# Mutating a minibinder against a DM13 domain-containing protein

An exposed β-strand edge offers a binder backbone hydrogen bonds, but water can satisfy those groups too, so side chains must make the pairing worthwhile. This site on a DM13 domain-containing protein from Cyanobacteriota posed that problem on a surface rich in glycine, alanine, valine and isoleucine, with a few polar residues alongside.

Target sequence: MGAFSGANNHSTSGNVGVAIIAGVGGDLAFQDFATDADGELQGYLTIGGDLAKQTVDLGTLPATEGAFNVSFPGDTDISLFDTVVVTVGDVSVGTARVP

Starting binder, 94 residues: SLARKKIVKLFTGSGDKEIRALGKKYLKEIAKALLAGDYKKVIKVIADGIRTLASKAPDIDKKDAEEVINAVKNDPEALKKFIKELGIRVHHYN

The two are predicted to dock like this:
């Protein structure tokens, strides 16, 4: 759990960890992240990787490779969301199951 | 201890707007240090947070606040328990 898989003919790799602060929010910690996708990367917390269901918009990722953190809001019920999806535009380029 | 429980409540959102903002700031910094595995930083931020929040709480004796800090610094199980009481959970990939 926590390892990225590629999507839609893109290679995406790396790992994600999570820190949760009850009532405050949390952070996703990306490690060894890499992708062959070009463009601005967007992040989402999702239910089963499904962008058509309820999502948490993580915004633009602060980096395209390596190690970085992404925050999510304090009103997020993290138990509902089990999968991080990274996109370029509306196209998924990678997914990772949250540990 | 009663002082430890009062301090935990200050971190987790009891108090006025200023105290709540400081508590939230410290919780985020603790969580970041935990994710990074930097336990020296974890202890430093906890100590700074306890001192700052206790200084703004009239019902917490400075001596008692320092005893909580000392316990966290010197006892790994006390540190683990304190982090859990703050409501912080960390999960790394596997």
């Amino acid at each position: 759990m926590g390892a990225f898989s590629g999507a839609n003919n893109h290679s995406t790799s790396g790992n994600v960890g999570v820190a949760i602060i009850a009532g405050v929010g949390g952070d996703l910690a990306f490690q060894d992240f890499a992708t062959d996708a070009d463009g601005e990367l967007q992040g989402y917390l999702t239910i089963g990787g499904d962008l058509a269901k309820q999502t948490v918009d993580l915004g633009t990722l602060p980096a395209t490779e390596g190690a970085f953190n992404v925050s999510f809001p304090g009103d997020t019920d993290i138990s509902l969301f089990d999968t991080v999806v990274v996109t370029v535009g509306d196209v998924s380029v990678g997914t990772a199951r949250v540990p | 201890s009663l002082a430890r429980k009062k301090i935990v409540k200050l971190f987790t959102g009891s108090g006025d707007k200023e105290i709540r903002a400081l508590g939230k700031k410290y919780l985020k910094e603790i969580a970041k240090a935990l994710l990074a595995g930097d336990y020296k930083k974890v202890i430093k931020v906890i100590a700074d947070g306890i001192r700052t929040l206790a200084s703004k709480a009239p019902d917490i004796d400075k001596k008692d606040a320092e005893e909580v800090i000392n316990a966290v610094k010197n006892d790994p199980e006390a540190l683990k328990k304190f982090i859990k009481e703050l409501g912080i959970r960390v999960h790394h990939y596997n």

All structures and binding effects here are model predictions, not experimental findings.

In the starting complex, binder Gly87, Arg89 and His91 made backbone hydrogen bonds with target Ala22, Ile20 and Val18, respectively, and binder Asn94 did the same with target Met1. The binder's second helix lay across target Ala19, Ile21, Val24 and their neighbours. Each variant was made from the baseline, meaning the best design up to that point.

## 1. K32R

K32R in the binder's second helix strengthened predicted binding to the target. Lys32 had only grazed target Asp27. Arg32 rested against it, formed a salt bridge with it and hydrogen-bonded to target Ser71, while binder Leu35 gained contact with target Gly17. Arginine's longer reach and broad guanidinium group probably let it engage both polar partners together. This variant became the baseline.

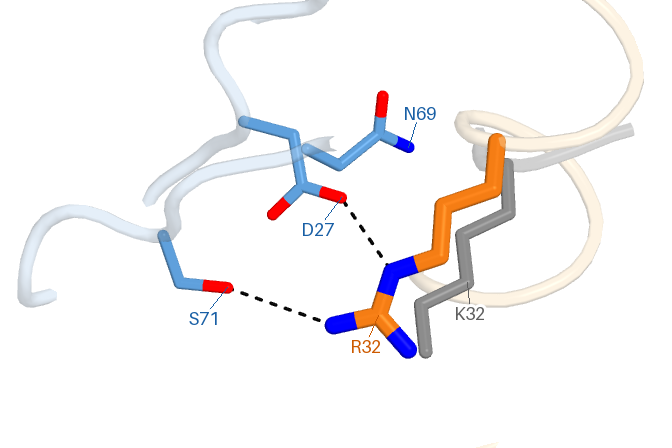
K32R near target Asp27, Asn69 and Ser71, with the old side chain in gray, the new one in orange and target residues in blue. Only one of the repeated predictions is pictured each time, with dashes for its possible hydrogen bonds; a bond that most other predictions lack is treated as absent in the text.

## 2. H91F+H92Y

Binding-wise, the H91F+H92Y variant was predicted to be impaired. On the binder strand, Phe91 kept the histidine's contacts with target Val18 and Pro99 and added Ile20. In the following loop, His92 had brushed target Gly17 and Pro99, whereas Tyr92 found no lasting partner. Binder Asn94 also lost its hydrogen bonding to target Met1, which may have outweighed the added packing. Neither mutation was kept.

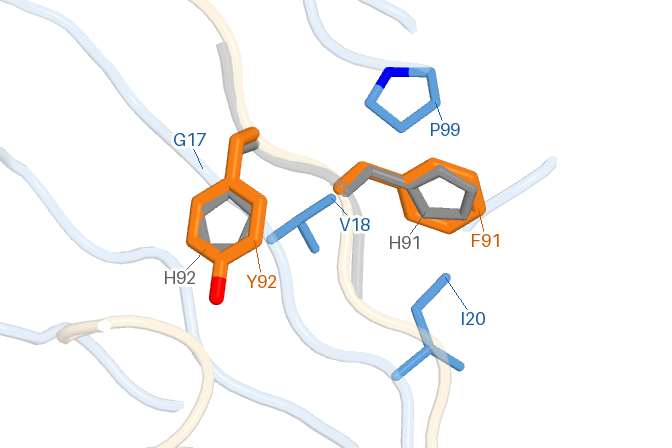
H91F+H92Y beside target Gly17, Val18, Ile20 and Pro99.

## 3. K28A

The model estimated that K28A greatly diminished binding. Lys28, in the second helix, had lain against target Val24, and the alanine variant could not be placed reliably on the target. Lysine's methylene chain offers hydrophobic surface well away from the helix, and a lone methyl group was probably too short to replace it. The baseline retained Lys28.

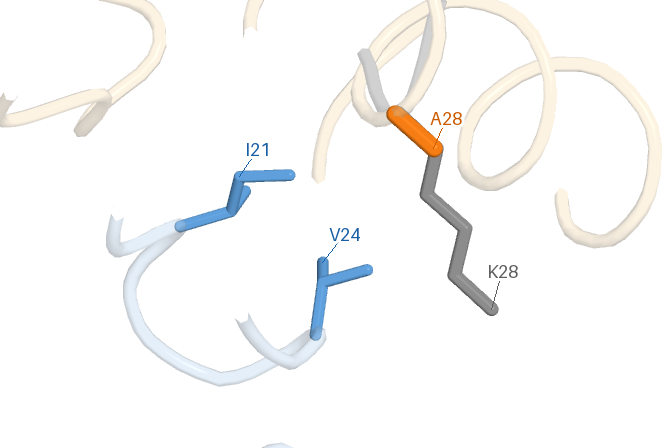
K28A with target Ile21 and Val24.

## 4. I7V+L34A

I7V+L34A, in the binder's first and second helices, strengthened modelled binding. Neither position made steady contact with the target before or after, so the contacts did not explain the gain. Smaller side chains might have adjusted how the helices settled together, but neither mutation could be credited alone. Both joined K32R in the baseline.

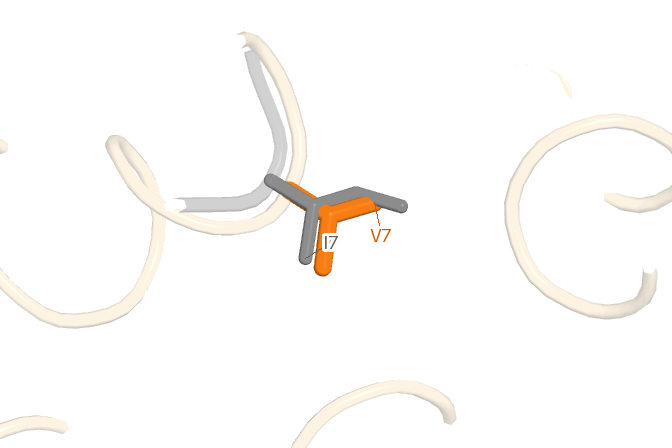
I7V, with no target residue close enough to be drawn.

## 5. L27Y

In predicted binding, the L27Y variant was severely impaired. Leu27, in the second helix, had pressed against target Ile21, and with tyrosine there the binding mode became uncertain. Binder Ala31 and Ile88 gathered around the same isoleucine, so a rigid ring with a polar hydroxyl may have fitted this aliphatic cluster poorly. Leu27 stayed.

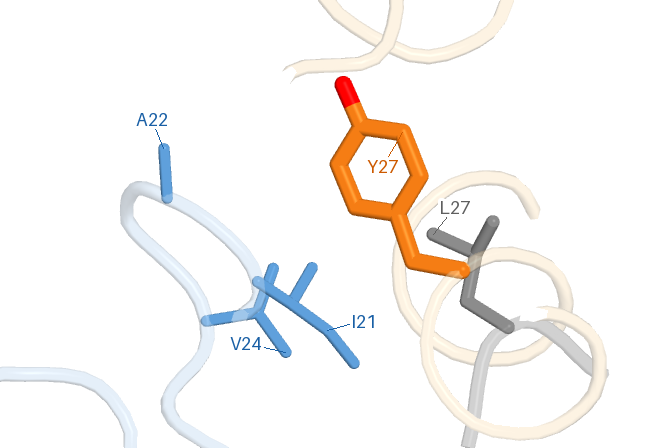
L27Y near target Ile21, Ala22 and Val24.

## 6. R89L

By the model's estimate, R89L sharply reduced binding. Arg89 had paired the binder strand with target Ile20, and the variant had no well-defined docking position. Leucine can make the same backbone hydrogen bond, so that contact did not explain the loss. A polar side chain may have suited this position's surroundings better. The mutation was dropped.

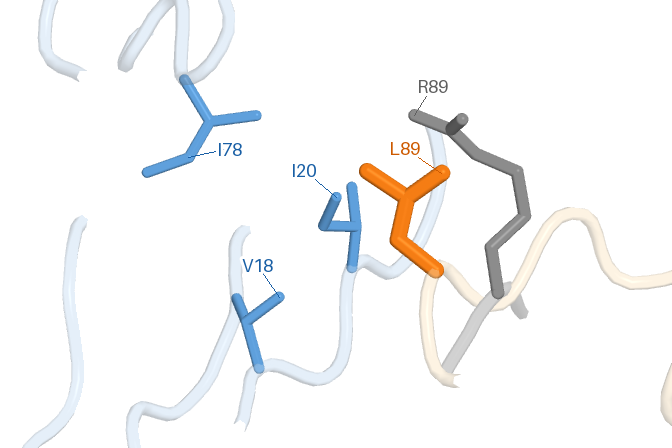
R89L laid onto the earlier design's pose, with target Val18, Ile20 and Ile78.

## 7. R32W

R32W in the second helix greatly weakened predicted binding. Arg32 had linked target Asp27 and Ser71, whereas the tryptophan variant yielded no dependable complex. An indole ring is bulky and uncharged and cannot form the salt bridge, which suggested that arginine's earlier advantage came from its polar chemistry and reach more than from sheer size. Arg32 was retained.

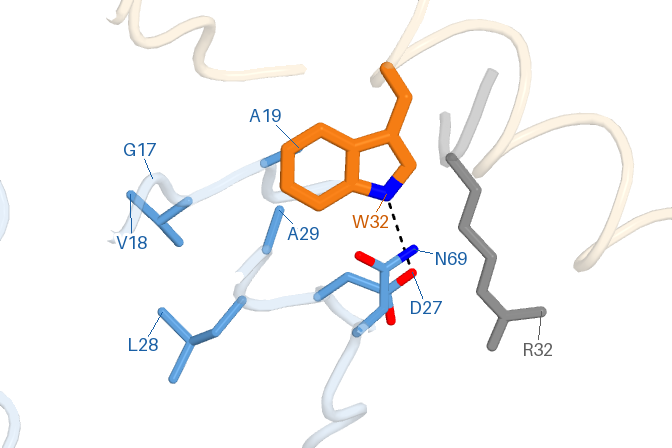
R32W amid target residues including Ala19, Asp27, Ala29 and Asn69.

## 8. R32V+N94Y

For the R32V+N94Y variant, computed binding was much poorer, and the binder's placement was unresolved. Valine could not reproduce the polar contacts of Arg32 with target Asp27 and Ser71, and it is also less comfortable in a helix. Terminal Asn94 had hydrogen-bonded to the backbone of target Met1. Either mutation could have contributed, and both were discarded.

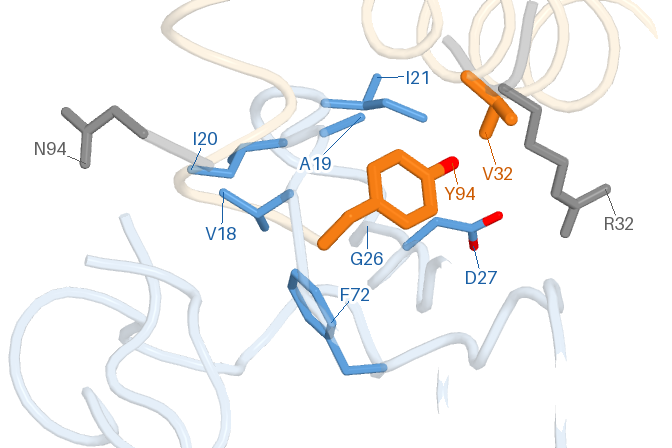
R32V+N94Y overlaid on the earlier design's pose, with target residues including Ala19, Ile21, Asp27 and Phe72.

## 9. R89M+V90I

The model indicated that R89M+V90I cut binding substantially. In the baseline strand, Arg89 paired with target Ile20 and Val90 lightly touched target Val18 and Ala19. No trustworthy arrangement emerged for the variant. The result echoed R89L, another hydrophobic replacement, although the larger Ile90 might also have disturbed the strand pairing. The baseline was unchanged.

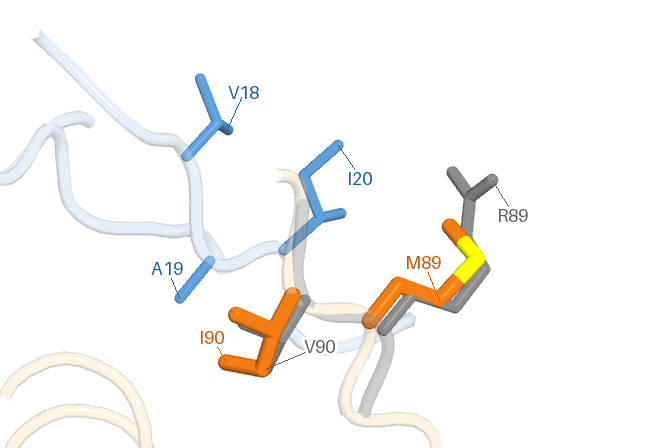
R89M+V90I alongside target Val18, Ala19 and Ile20.

## 10. R32W+L35M

R32W+L35M, both in the second helix, weakened expected binding by a wide margin and left the geometry of the complex in doubt. Arg32 had engaged target Asp27 and Ser71, while Leu35 had covered target Gly17, Val18, Ala19, Asp27 and Ala29. Since R32W alone had already caused a large loss, this showed only that methionine did not rescue it. Neither mutation was carried forward.

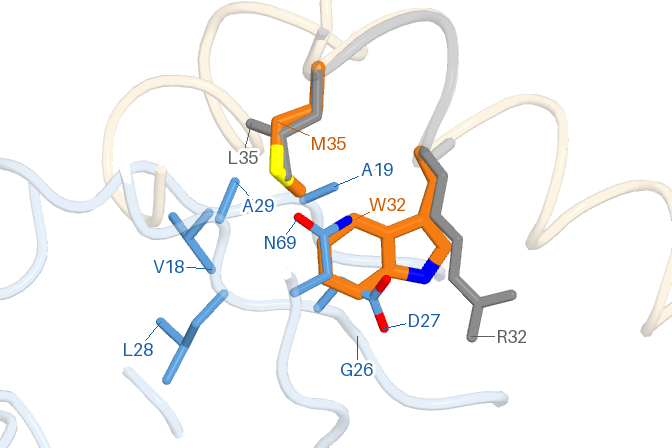
R32W+L35M superposed on the earlier design's pose, with target residues including Val18, Ala19, Asp27 and Ala29.

## 11. G87F+I88V

As for binding, the G87F+I88V variant was predicted to be heavily impaired, and it could not be positioned with confidence. Gly87, in the loop entering the binder strand, had hydrogen-bonded to target Ala22, and Ile88 had leaned on target Ile21. Phenylalanine may have restricted a turn that glycine allowed, or the shorter valine may have loosened the packing. Both original residues stayed.

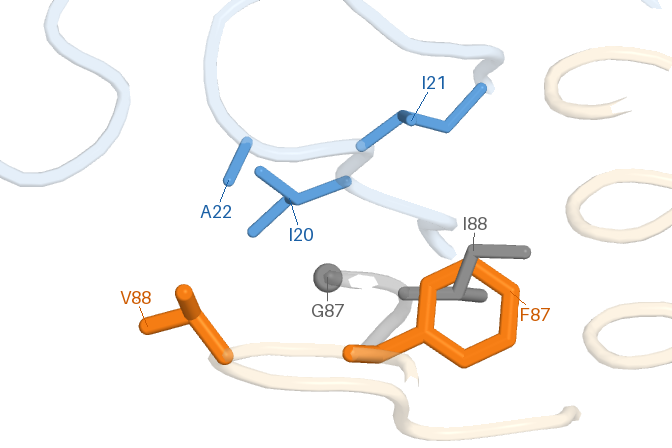
G87F+I88V laid onto the earlier design's pose, beside target Ile20, Ile21 and Ala22.

## 12. I88L+R89E

The model estimated that I88L+R89E diminished binding. Where Ile88 had sat against target Ile21, Leu88 only skimmed Ala19, Ile20 and Ile21, and binder Lys28 lost the contact it had by then with Ile21. Glu89 preserved the backbone bond to target Ile20, so strand pairing did not strictly require a positive charge there. Looser packing was a plausible cause, though the charge reversal could not be excluded. The pair was set aside.

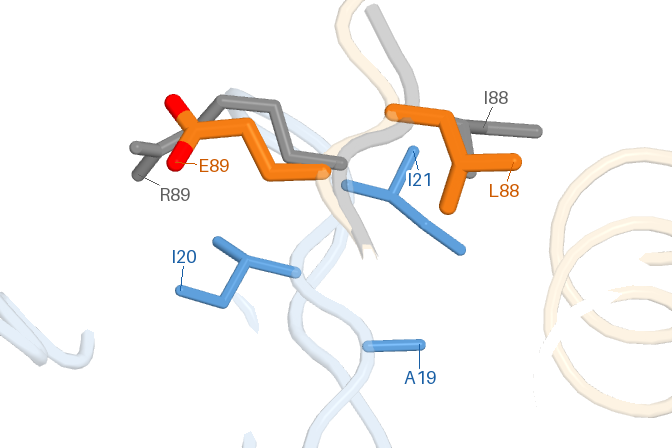
I88L+R89E with target Ala19, Ile20 and Ile21.

## 13. K28R+E77K

K28R+E77K, in the binder's second and fifth helices, strengthened predicted binding. Arg28 kept the lysine's packing against target Ile21 and Val24. It added a salt bridge with target Asp27 and hydrogen bonds to the backbone of target Val24, Gly26 and Phe72, whose carbonyls suit a guanidinium donor. Position 77 had no persistent target contact as either residue. The contacts pointed to Arg28 as the likelier source of the gain, but no variant isolated it. Both mutations entered the baseline.

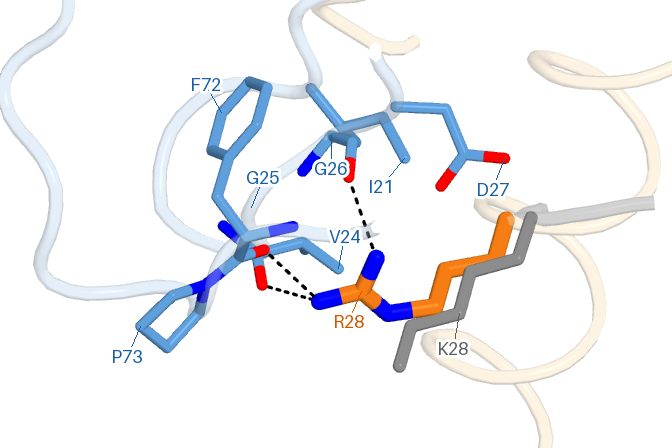
K28R among target residues including Ile21, Val24, Gly26, Asp27 and Phe72.

## 14. L35N

Modelled binding of the L35N variant was severely impaired. From the second helix, Leu35 had spanned the patch around target Val18, Ala19 and Ala29, and with asparagine no reliable bound structure was found. A shorter, polar amide would probably cover this largely nonpolar surface poorly and shed water with little compensation. Leu35 remained.

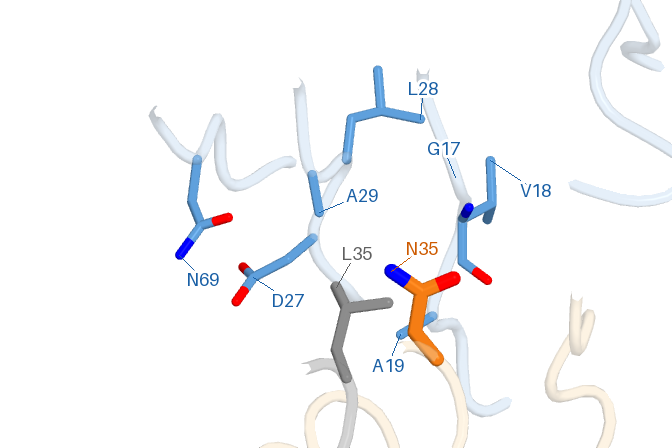
L35N with target residues including Gly17, Val18, Ala19, Asp27 and Ala29.

## 15. R20K+H91F

According to the model, R20K+H91F reduced binding. Binder position 20, in the second helix, had no stable target contact before or after. Phe91 reproduced the histidine's backbone bond to target Val18 and its packing with Val18 and Pro99. As in variant 2, however, binder Asn94 lost its hydrogen bonding to target Met1. Neither mutation was adopted.

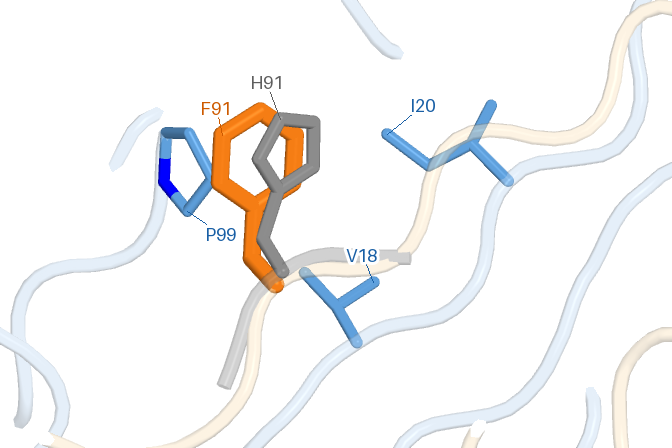
H91F near target Val18, Ile20 and Pro99.

## 16. R51L+H91F

R51L+H91F, in the binder's third helix and its strand, weakened computed binding. Neither Arg51 nor Leu51 engaged the target steadily. Phe91 kept the histidine's contacts and reached target Ile20, yet binder Asn94 again lost its hold on target Met1. H91F was never tested alone, but this loss recurred with each accompanying mutation, suggesting that phenylalanine unsettled the binder's tail. The baseline stood.

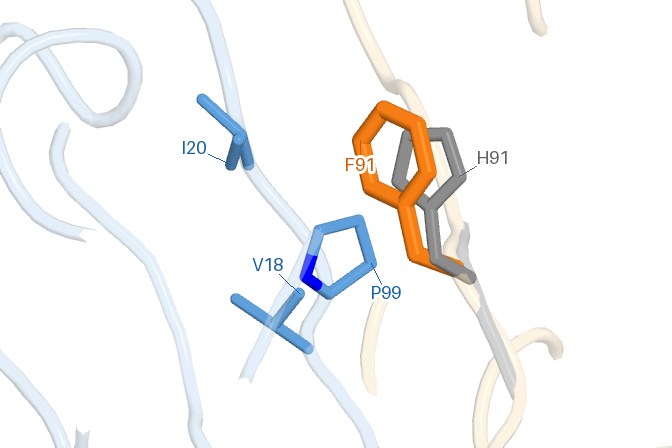
H91F shown with target Val18, Ile20 and Pro99.

## The resulting design and the target's preferences

The best design overall was variant 13, carrying I7V+K28R+K32R+L34A+E77K. It was predicted to bind far better than the start, and its interface was modelled with confidence.

Final sequence: SLARKKVVKLFTGSGDKEIRALGKKYLREIARAALAGDYKKVIKVIADGIRTLASKAPDIDKKDAEEVINAVKNDPKALKKFIKELGIRVHHYN

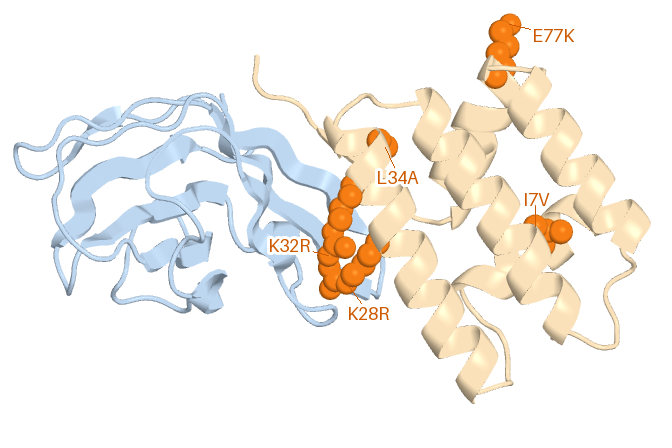
The whole final complex, with the target in pale blue, the binder in pale orange and side chains that differ from the start as orange spheres.

The predictions favored a binder that paired with the target's strand edge and covered the adjoining surface with aliphatic side chains. Binder Gly87, Arg89 and His91 supplied the backbone pairing, and Asn94 held target Met1. Binder Leu27, Ala31 and Ile88 surrounded target Ile21, while Leu35 and Val90 met target Ala19. Beside this patch, the model preferred long, positive hydrogen-bond donors, with binder Arg28 and Arg32 sharing target Asp27 and reaching the nearby backbone and Ser71, respectively.

The predictions argued against alanine at binder position 28, tryptophan at 32, tyrosine at 27, asparagine at 35 and leucine at 89. On the weaker evidence of combined mutations, they also favored keeping Gly87 and Ile88, and avoiding phenylalanine at 91, which consistently came with the loss of the tail's hydrogen bonds.